# Supplementary Note: Interface Replacements in a Nanobody Directed at the Pam3 Baseplate Plug Protein gp18

## The target and its site

The target was the plug gp18 domain-containing protein of the cyanophage Pam3 baseplate, possibly a single domain of it. Contractile phages use the baseplate to attach to and puncture their host.

Target sequence: MSVWYLKSGEDVDVTYTVVLEGNTYDLRLKWIDRDESWQAYIGITGEDPSASFKITNGFDLLRPYKYMDGVPNGSLYAIDLVAIWGRVDYDNFGIDKRYRLVYFDSTETVTL

The site considered here combines strands and loops. The strands present Val3, Tyr5, Ile79, Arg100, Val102 and Phe104, a largely greasy surface with one positive charge. The loops contribute Leu81, Val82, Ala83, Asp96 and the segment Glu108 to Leu112, adding acidic and polar groups at the margins.

The binder was a nanobody, a single antibody domain that contacts its target mainly through three loops, CDR1 to CDR3. Residues are numbered sequentially along each chain.

Starting binder sequence: EVQLVESGGGLVQAGGSLRLSCVASGITVKHRILAWYRQPPGNERDWVATIIGDITKEADSVKGRFTVSRDNAKNTLYLQMNSLEPEDTATYYCWDAAHKIWGQGTLVTVSS

Folding the sequences together gives this model.
Amino acid sequence: MSVWYLKSGEDVDVTYTVVLEGNTYDLRLKWIDRDESWQAYIGITGEDPSASFKITNGFDLLRPYKYMDGVPNGSLYAIDLVAIWGRVDYDNFGIDKRYRLVYFDSTETVTL
Amino acid sequence: EVQLVESGGGLVQAGGSLRLSCVASGITVKHRILAWYRQPPGNERDWVATIIGDITKEADSVKGRFTVSRDNAKNTLYLQMNSLEPEDTATYYCWDAAHKIWGQGTLVTVSS
Repeated sequence: MSVWYLKSGEDVDVTYTVVLEGNTYDLRLKWIDRDESWQAYIGITGEDPSASFKITNGFDLLRPYKYMDGVPNGSLYAIDLVAIWGRVDYDNFGIDKRYRLVYFDSTETVTL
Repeated sequence: EVQLVESGGGLVQAGGSLRLSCVASGITVKHRILAWYRQPPGNERDWVATIIGDITKEADSVKGRFTVSRDNAKNTLYLQMNSLEPEDTATYYCWDAAHKIWGQGTLVTVSS
């Protein structure tokens, strides 16, 4: 059983290479001004992204895509480190910020 | 059936230390978003620290002085409070974000 932690960049458009459950993925995080939200793009390194989604708190961001190739089988959450209700915004998402992306291995039982 | 029970509060001199405990039942503290809040007399409840897995974050006002931790074997959340100041006087609560449940609180009084 393992709990994985994803760091997000402070830049408005950044790509990370991350290892999730033994596979290597590219994770792009981009601020979308029009939508006032962060967008994530994830796929196997070297390939086009297999999934994209708005980063919101409160649910597993990968749940709609678990049947797709190139998407990790675990759970991905934007964790509210202040533990009160709110939303992911421009200034409050990333390393050392209120909201941080956290990946839970597919063998974990997650209740948030 | 989910219950959180805080203990370890008391009267302490400025500069002293206390360790608060929050014993959980009905949930497992591992992989939960658990937090400490405090309510100073006559004021609103303020966030103090949050833990999930190995991720911790403390409020700026207590950073470097307070440390949140857990003991999975005892199903217990801790708050180690060092270098206490009179401004730290408050009722301290633990919080389970998933069930939106507070403990009963434990009073910490820091005398000058």

Each step applied its replacements to the parent sequence, the best design so far. Every structure and every effect described here was computed, by predicting the complex and scoring its interface; none was measured.

## The CDR1 and CDR2 loops

Step 1 combined Lys30Arg in CDR1 with Lys57Trp in CDR2. After these replacements, the binder was predicted to bind about as before, and the parent sequence was kept. Neither the parent nor the variant had a reliably modelled placement on the target, so no contacts could be compared. Lys30Arg preserved the positive charge, whereas Lys57Trp exchanged a charge for a large aromatic ring.

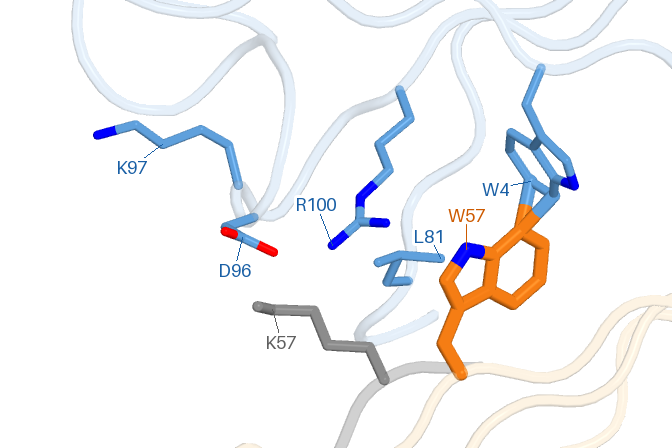
Close-up of binder Lys57Trp, with the old side chain in gray, the new one in orange, and target residues including Trp4, Leu81 and Arg100 in blue. Here and below, any dashes link polar atoms that lie close in one sampled model; some don't hold up in repeat predictions, and the text doesn't count them.

Step 2 paired Ile33Tyr in CDR1 with Asp54Phe in CDR2. With both in place, the overall complex was predicted to be more loosely bound, and the parent sequence stood. The variant also lacked a dependable pose, so the contacts offered no explanation. Both replacements introduced aromatic rings, one of them in place of an acidic side chain.

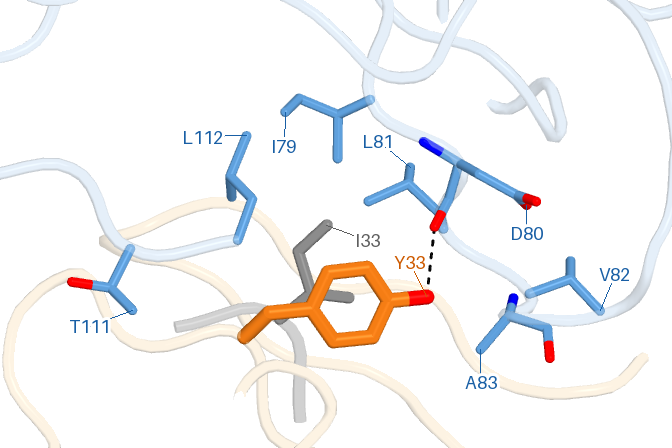
Close-up of binder Ile33Tyr with target residues including Ile79, Leu81, Ala83 and Leu112.

Step 3 joined Arg32Lys in CDR1 to Thr50Arg in CDR2. After the pair, the predicted affinity for the target was lower, and neither replacement was retained. Arg32Lys kept the charge, while Thr50Arg put a long, charged side chain where a small polar one had been. With the placement still uncertain, the loss could not be assigned to either.

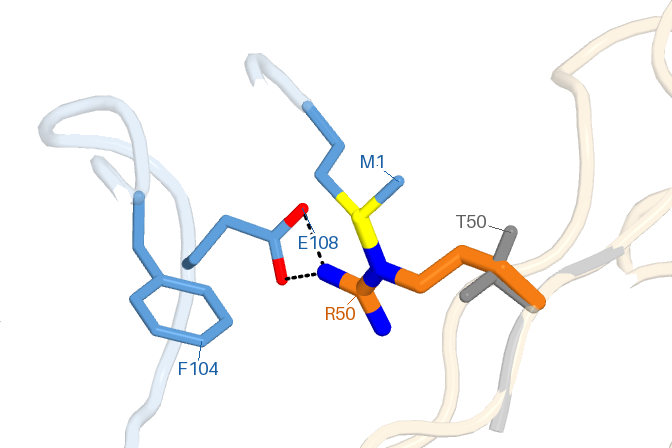
Close-up of binder Thr50Arg, the old binder laid onto the new pose, with target residues Met1, Phe104 and Glu108.

Step 4 brought together His31Asn in CDR1 and Ile55Leu and Lys57Trp in CDR2. Per the model, the trio probably left recognition of the target intact, and the parent sequence was unchanged. This time contacts could be read: binder Asn31 hydrogen-bonded to target Glu108, Leu55 lay against Met1, Val3 and Val102, and Trp57 covered Leu81 and Arg100. These sensible-looking contacts were not accompanied by a predicted gain, and the model did not show why.

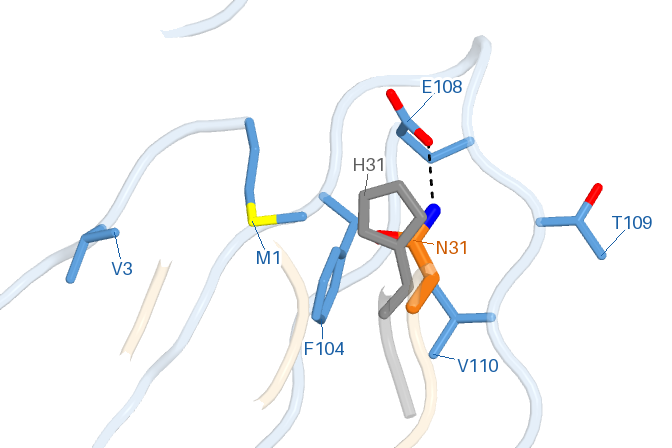
Close-up of binder His31Asn with target residues including Phe104, Glu108 and Thr109.

Step 5 tested Ile55Phe and Lys57Thr, both in CDR2. The variant was predicted to be destabilizing for binding, so the parent sequence was kept. Phe55 was bulkier than isoleucine, and Thr57 was shorter than lysine and uncharged. No trustworthy pose emerged, leaving the cause open.

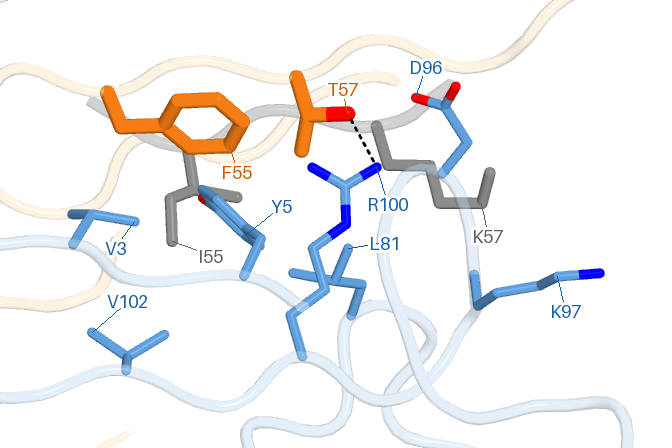
Close-up of binder Ile55Phe and Lys57Thr with target residues including Val3, Tyr5, Leu81 and Arg100.

Step 6 changed three positions: His31Gln and Arg32Gly in CDR1, and Ile52Asn in CDR2. After them, the binder was predicted to bind more loosely, and none was carried forward. Arg32Gly removed a whole charged side chain, and Ile52Asn replaced a greasy one with a polar one. Again the pose was too uncertain to trace the effect.

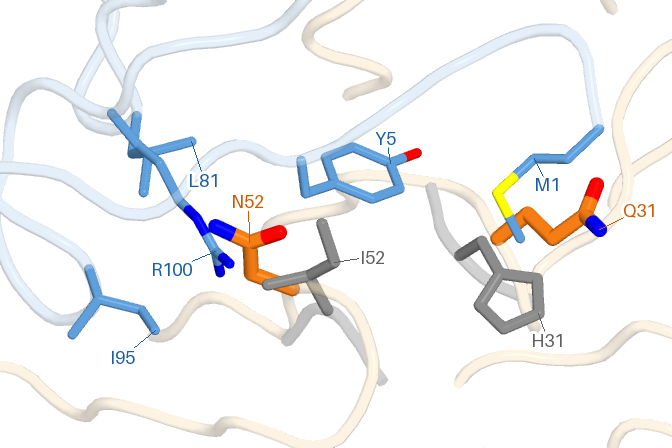
Close-up of binder His31Gln and Ile52Asn, the old binder laid onto the new pose, with target residues including Met1, Tyr5, Leu81 and Arg100.

Step 7 combined Ile33Leu in CDR1 with Gly53Leu and Lys57Trp in CDR2. With these replacements, the overall complex was predicted to be more tightly bound, and all three entered the parent sequence. Binder Leu33 now met target Ile79 and Leu112. Leu53, where glycine had offered no side chain, reached Met1, Phe104, Glu108 and Val110. Trp57 covered Tyr5, Ile79, Leu81 and Val102 and hydrogen-bonded to Tyr5. Greasy side chains probably suited this greasy surface, but the three effects were not separated. Lys57Trp had brought no predicted gain in its two earlier combinations.

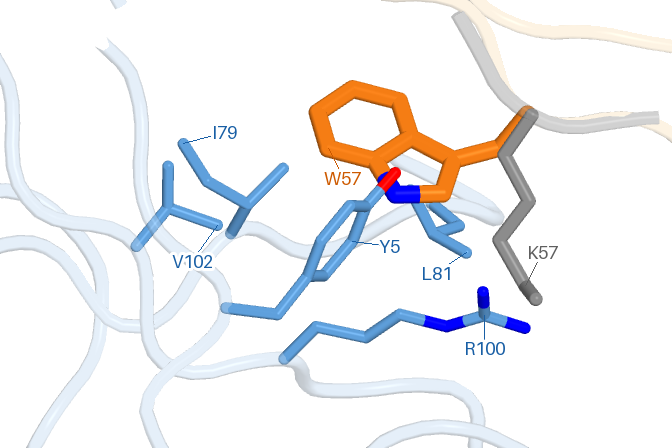
Close-up of binder Lys57Trp, the old binder laid onto the new pose, with target residues Tyr5, Ile79, Leu81, Arg100 and Val102.

## The three loops and the framework beside them

Step 8 paired Ile52Val in CDR2 with Ala97Ser in CDR3. After the pair, the predicted affinity for the target was higher, and both joined the parent sequence. Val52 kept its contact with target Phe104 but gave up Val110 and Leu112; Ser97 made only marginal contact with Leu112. Meanwhile, framework Tyr37 settled against Leu81 and Ala83, though Trp47 lost a hydrogen bond to the Leu81 backbone. This mixed exchange did not clearly explain the gain.

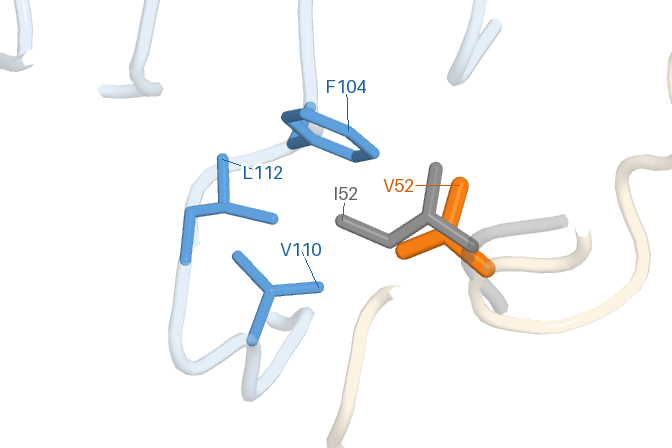
Close-up of binder Ile52Val with target residues Phe104, Val110 and Leu112.

Step 9 placed Leu33Ile in CDR1 alongside Ala98Ile in CDR3. Per the model, the two probably impaired recognition of the target, and by a wide margin; the parent sequence remained. Both positions kept their partners, Ile79 and Leu112 for residue 33 and Thr111 and Leu112 for residue 98. Tyr37, however, lost its packing against Leu81 and Ala83. The added bulk at position 98 may have disturbed the fit, though the pair was not separated.

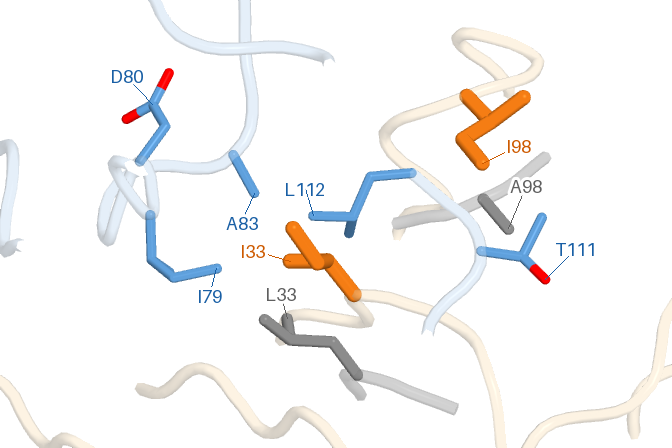
Close-up of binder Leu33Ile and Ala98Ile with target residues including Ile79, Ala83, Thr111 and Leu112.

Step 10 united Leu33Met in CDR1 with Val52Leu and Leu53Phe in CDR2. The variant was predicted to be destabilizing for binding, and the parent sequence was kept. Met33 lost Ile79, and Phe53 lost Glu108 while holding Phe104 and Val110. Leu52 gained Leu112, and Trp57 touched Leu81 and Arg100. These gains did not make up for the losses; the larger side chains may have fitted less well.

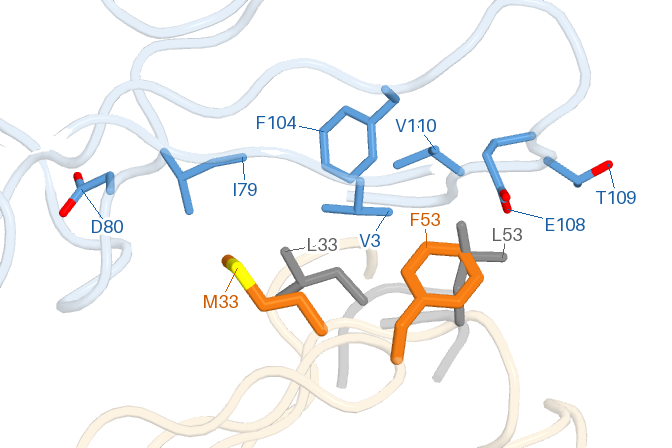
Close-up of binder Leu53Phe and Leu33Met with target residues including Ile79, Phe104, Glu108 and Val110.

Step 11 tested Ile55Arg and Trp57Ile in CDR2 with Ala98Tyr in CDR3. After these, the binder was predicted to bind far more loosely, and none was retained. Arg55 left target Val3 for Trp4. Ile57 kept only a glancing contact with Arg100, losing Tyr5, including its hydrogen bond, and Val102. Tyr98 retained Thr111 and Leu112. The smaller, non-aromatic side chain at position 57 probably could not cover the same surface.

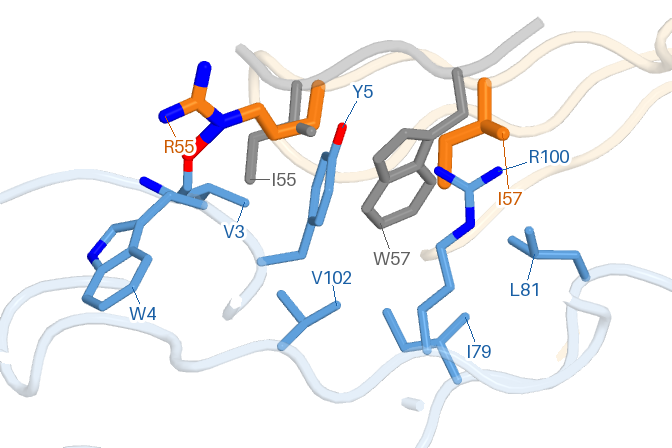
Close-up of binder Trp57Ile and Ile55Arg with target residues including Val3, Trp4, Tyr5, Arg100 and Val102.

Step 12 joined Leu53Val in CDR2 to Ala98Ile in CDR3. With both, the overall complex was predicted to be more loosely bound, and the parent sequence stood. Val53 held Phe104 but no longer reached Glu108 or Val110, as might be expected of a shorter side chain. Ile98 kept its partners, while CDR1 residue Arg32 lost Thr111. Either replacement could have contributed.

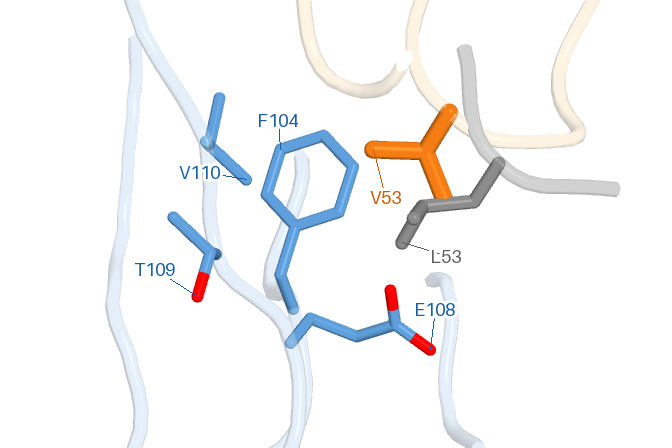
Close-up of binder Leu53Val with target residues Phe104, Glu108, Thr109 and Val110.

Step 13 combined Leu33Val in CDR1, Trp57Ser in CDR2 and Ala98Phe in CDR3. After the trio, the predicted affinity for the target was far lower, and the parent sequence was kept. The variant no longer had a reliable pose, so its contacts could not be read. Trp57Ser had removed the ring that covered Tyr5 and Val102, a plausible but unisolated part of the loss.

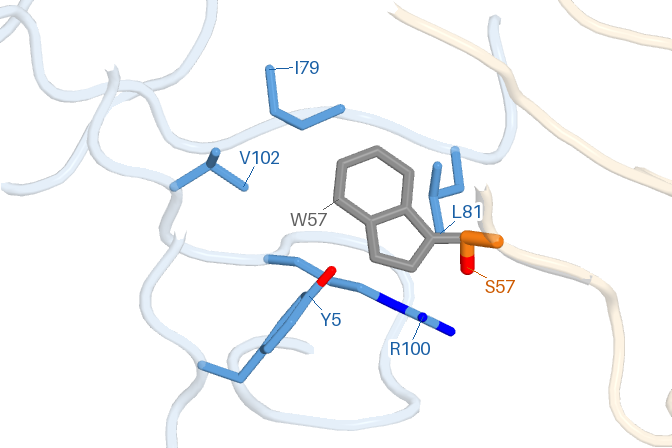
Close-up of binder Trp57Ser, laid onto the earlier design's pose, with target residues including Tyr5, Leu81, Arg100 and Val102.

Step 14 brought Leu33Met in CDR1 together with Val52Ile and Leu53Glu in CDR2. Per the model, these probably impaired recognition of the target severely, and none was adopted. Met33 kept Ile79 and Leu112, and Ile52 gained Val110 and Leu112. Glu53, however, lost Phe104 and sat close to target Glu108, where two negative charges would be expected to repel. Ala98 also lost both its partners.

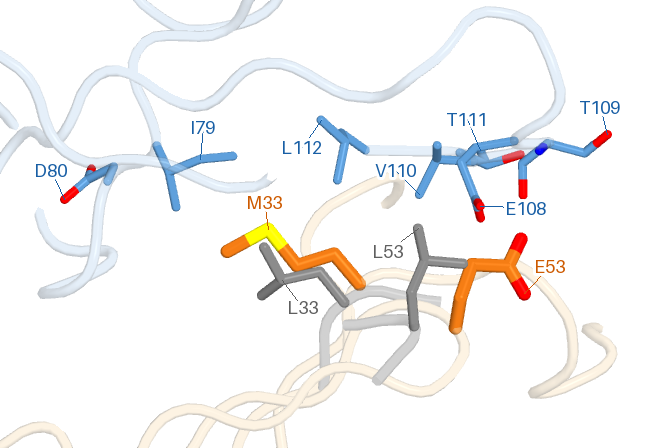
Close-up of binder Leu53Glu and Leu33Met with target residues including Ile79, Glu108, Val110 and Leu112.

## The end of CDR2 and CDR3

Step 15 paired Glu58Tyr in CDR2 with His99Ser in CDR3. The variant was predicted to be stabilizing for binding, and both replacements entered the parent sequence. Neither position steadily touched the target before or after. Nearby, Ile55 gained Tyr5 and Val102, and Trp57 gained Leu81 but lost its hydrogen bond to Tyr5. Any benefit was therefore probably indirect, and the contacts did not show how it arose.

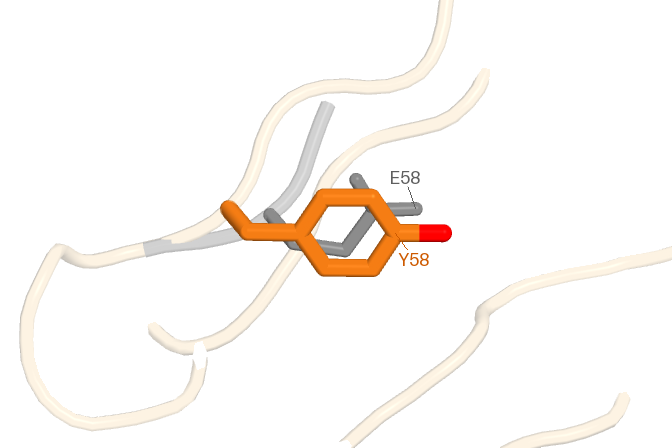
Close-up of binder Glu58Tyr, with no target residue close enough to be drawn.

Step 16 combined Leu53Tyr and Trp57Ile, both in CDR2. After them, the binder was predicted to bind far more loosely, and the parent sequence was kept. Tyr53 gained Val3 and hydrogen bonds to Glu108 and the Thr109 backbone, while holding Phe104 and Val110. Ile57 kept Leu81 but lost Tyr5, Arg100 and Val102. The lost aromatic coverage probably outweighed the new polar contacts.

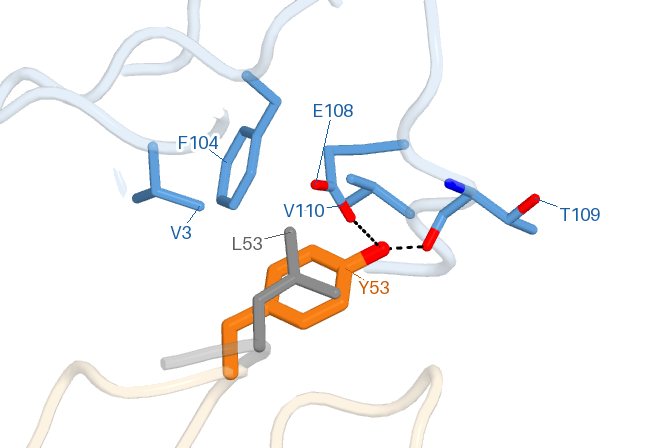
Close-up of binder Leu53Tyr with target residues Val3, Phe104, Glu108, Thr109 and Val110.

## The overall best design

The best design was the parent sequence established at step 15. It carried Ile33Leu, Ile52Val, Gly53Leu, Lys57Trp, Glu58Tyr, Ala97Ser and His99Ser, and was predicted to bind far better than the starting binder, with a confidently modelled interface.

Final binder sequence: EVQLVESGGGLVQAGGSLRLSCVASGITVKHRLLAWYRQPPGNERDWVATIVLDITWYADSVKGRFTVSRDNAKNTLYLQMNSLEPEDTATYYCWDSASKIWGQGTLVTVSS

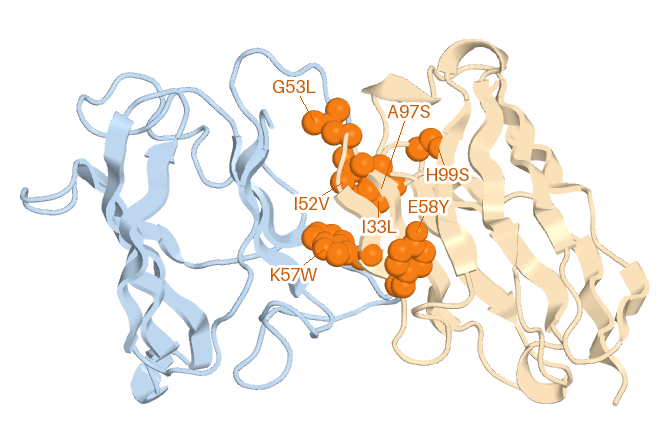
The whole final complex, with the target in pale blue, the binder in pale orange, and side chains that differ from the start shown as orange spheres.

## What this target wants from a binder

The predictions favored a greasy, closely fitted CDR2 surface. Position 57 favored tryptophan, which covered Tyr5, Leu81, Arg100 and Val102; every combination that removed it was predicted to be far worse, although tryptophan alone did not guarantee a gain. Position 53 favored leucine against Phe104, Glu108 and Val110. Valine, phenylalanine, tyrosine and glutamate all appeared in weaker combinations, and a negative charge beside Glu108 looked especially unwise. Position 55 favored isoleucine against Val3, Tyr5 and Val102, and position 52 a compact valine against Phe104.

In CDR1, leucine at position 33 suited Ile79 and Leu112, while His31 and Arg32 met Thr109 and Thr111. In CDR3, small Ala98 sat against Thr111 and Leu112; every larger replacement there came in a losing combination. Framework Tyr37 and Trp47 supported the site at Leu81, with Tyr37 also meeting Ala83.

Because replacements were always combined, these preferences remain provisional. The predictions favor keeping Trp57 and the leucines at 33 and 53, avoiding bulk at position 98, and not judging a change by its new contacts alone.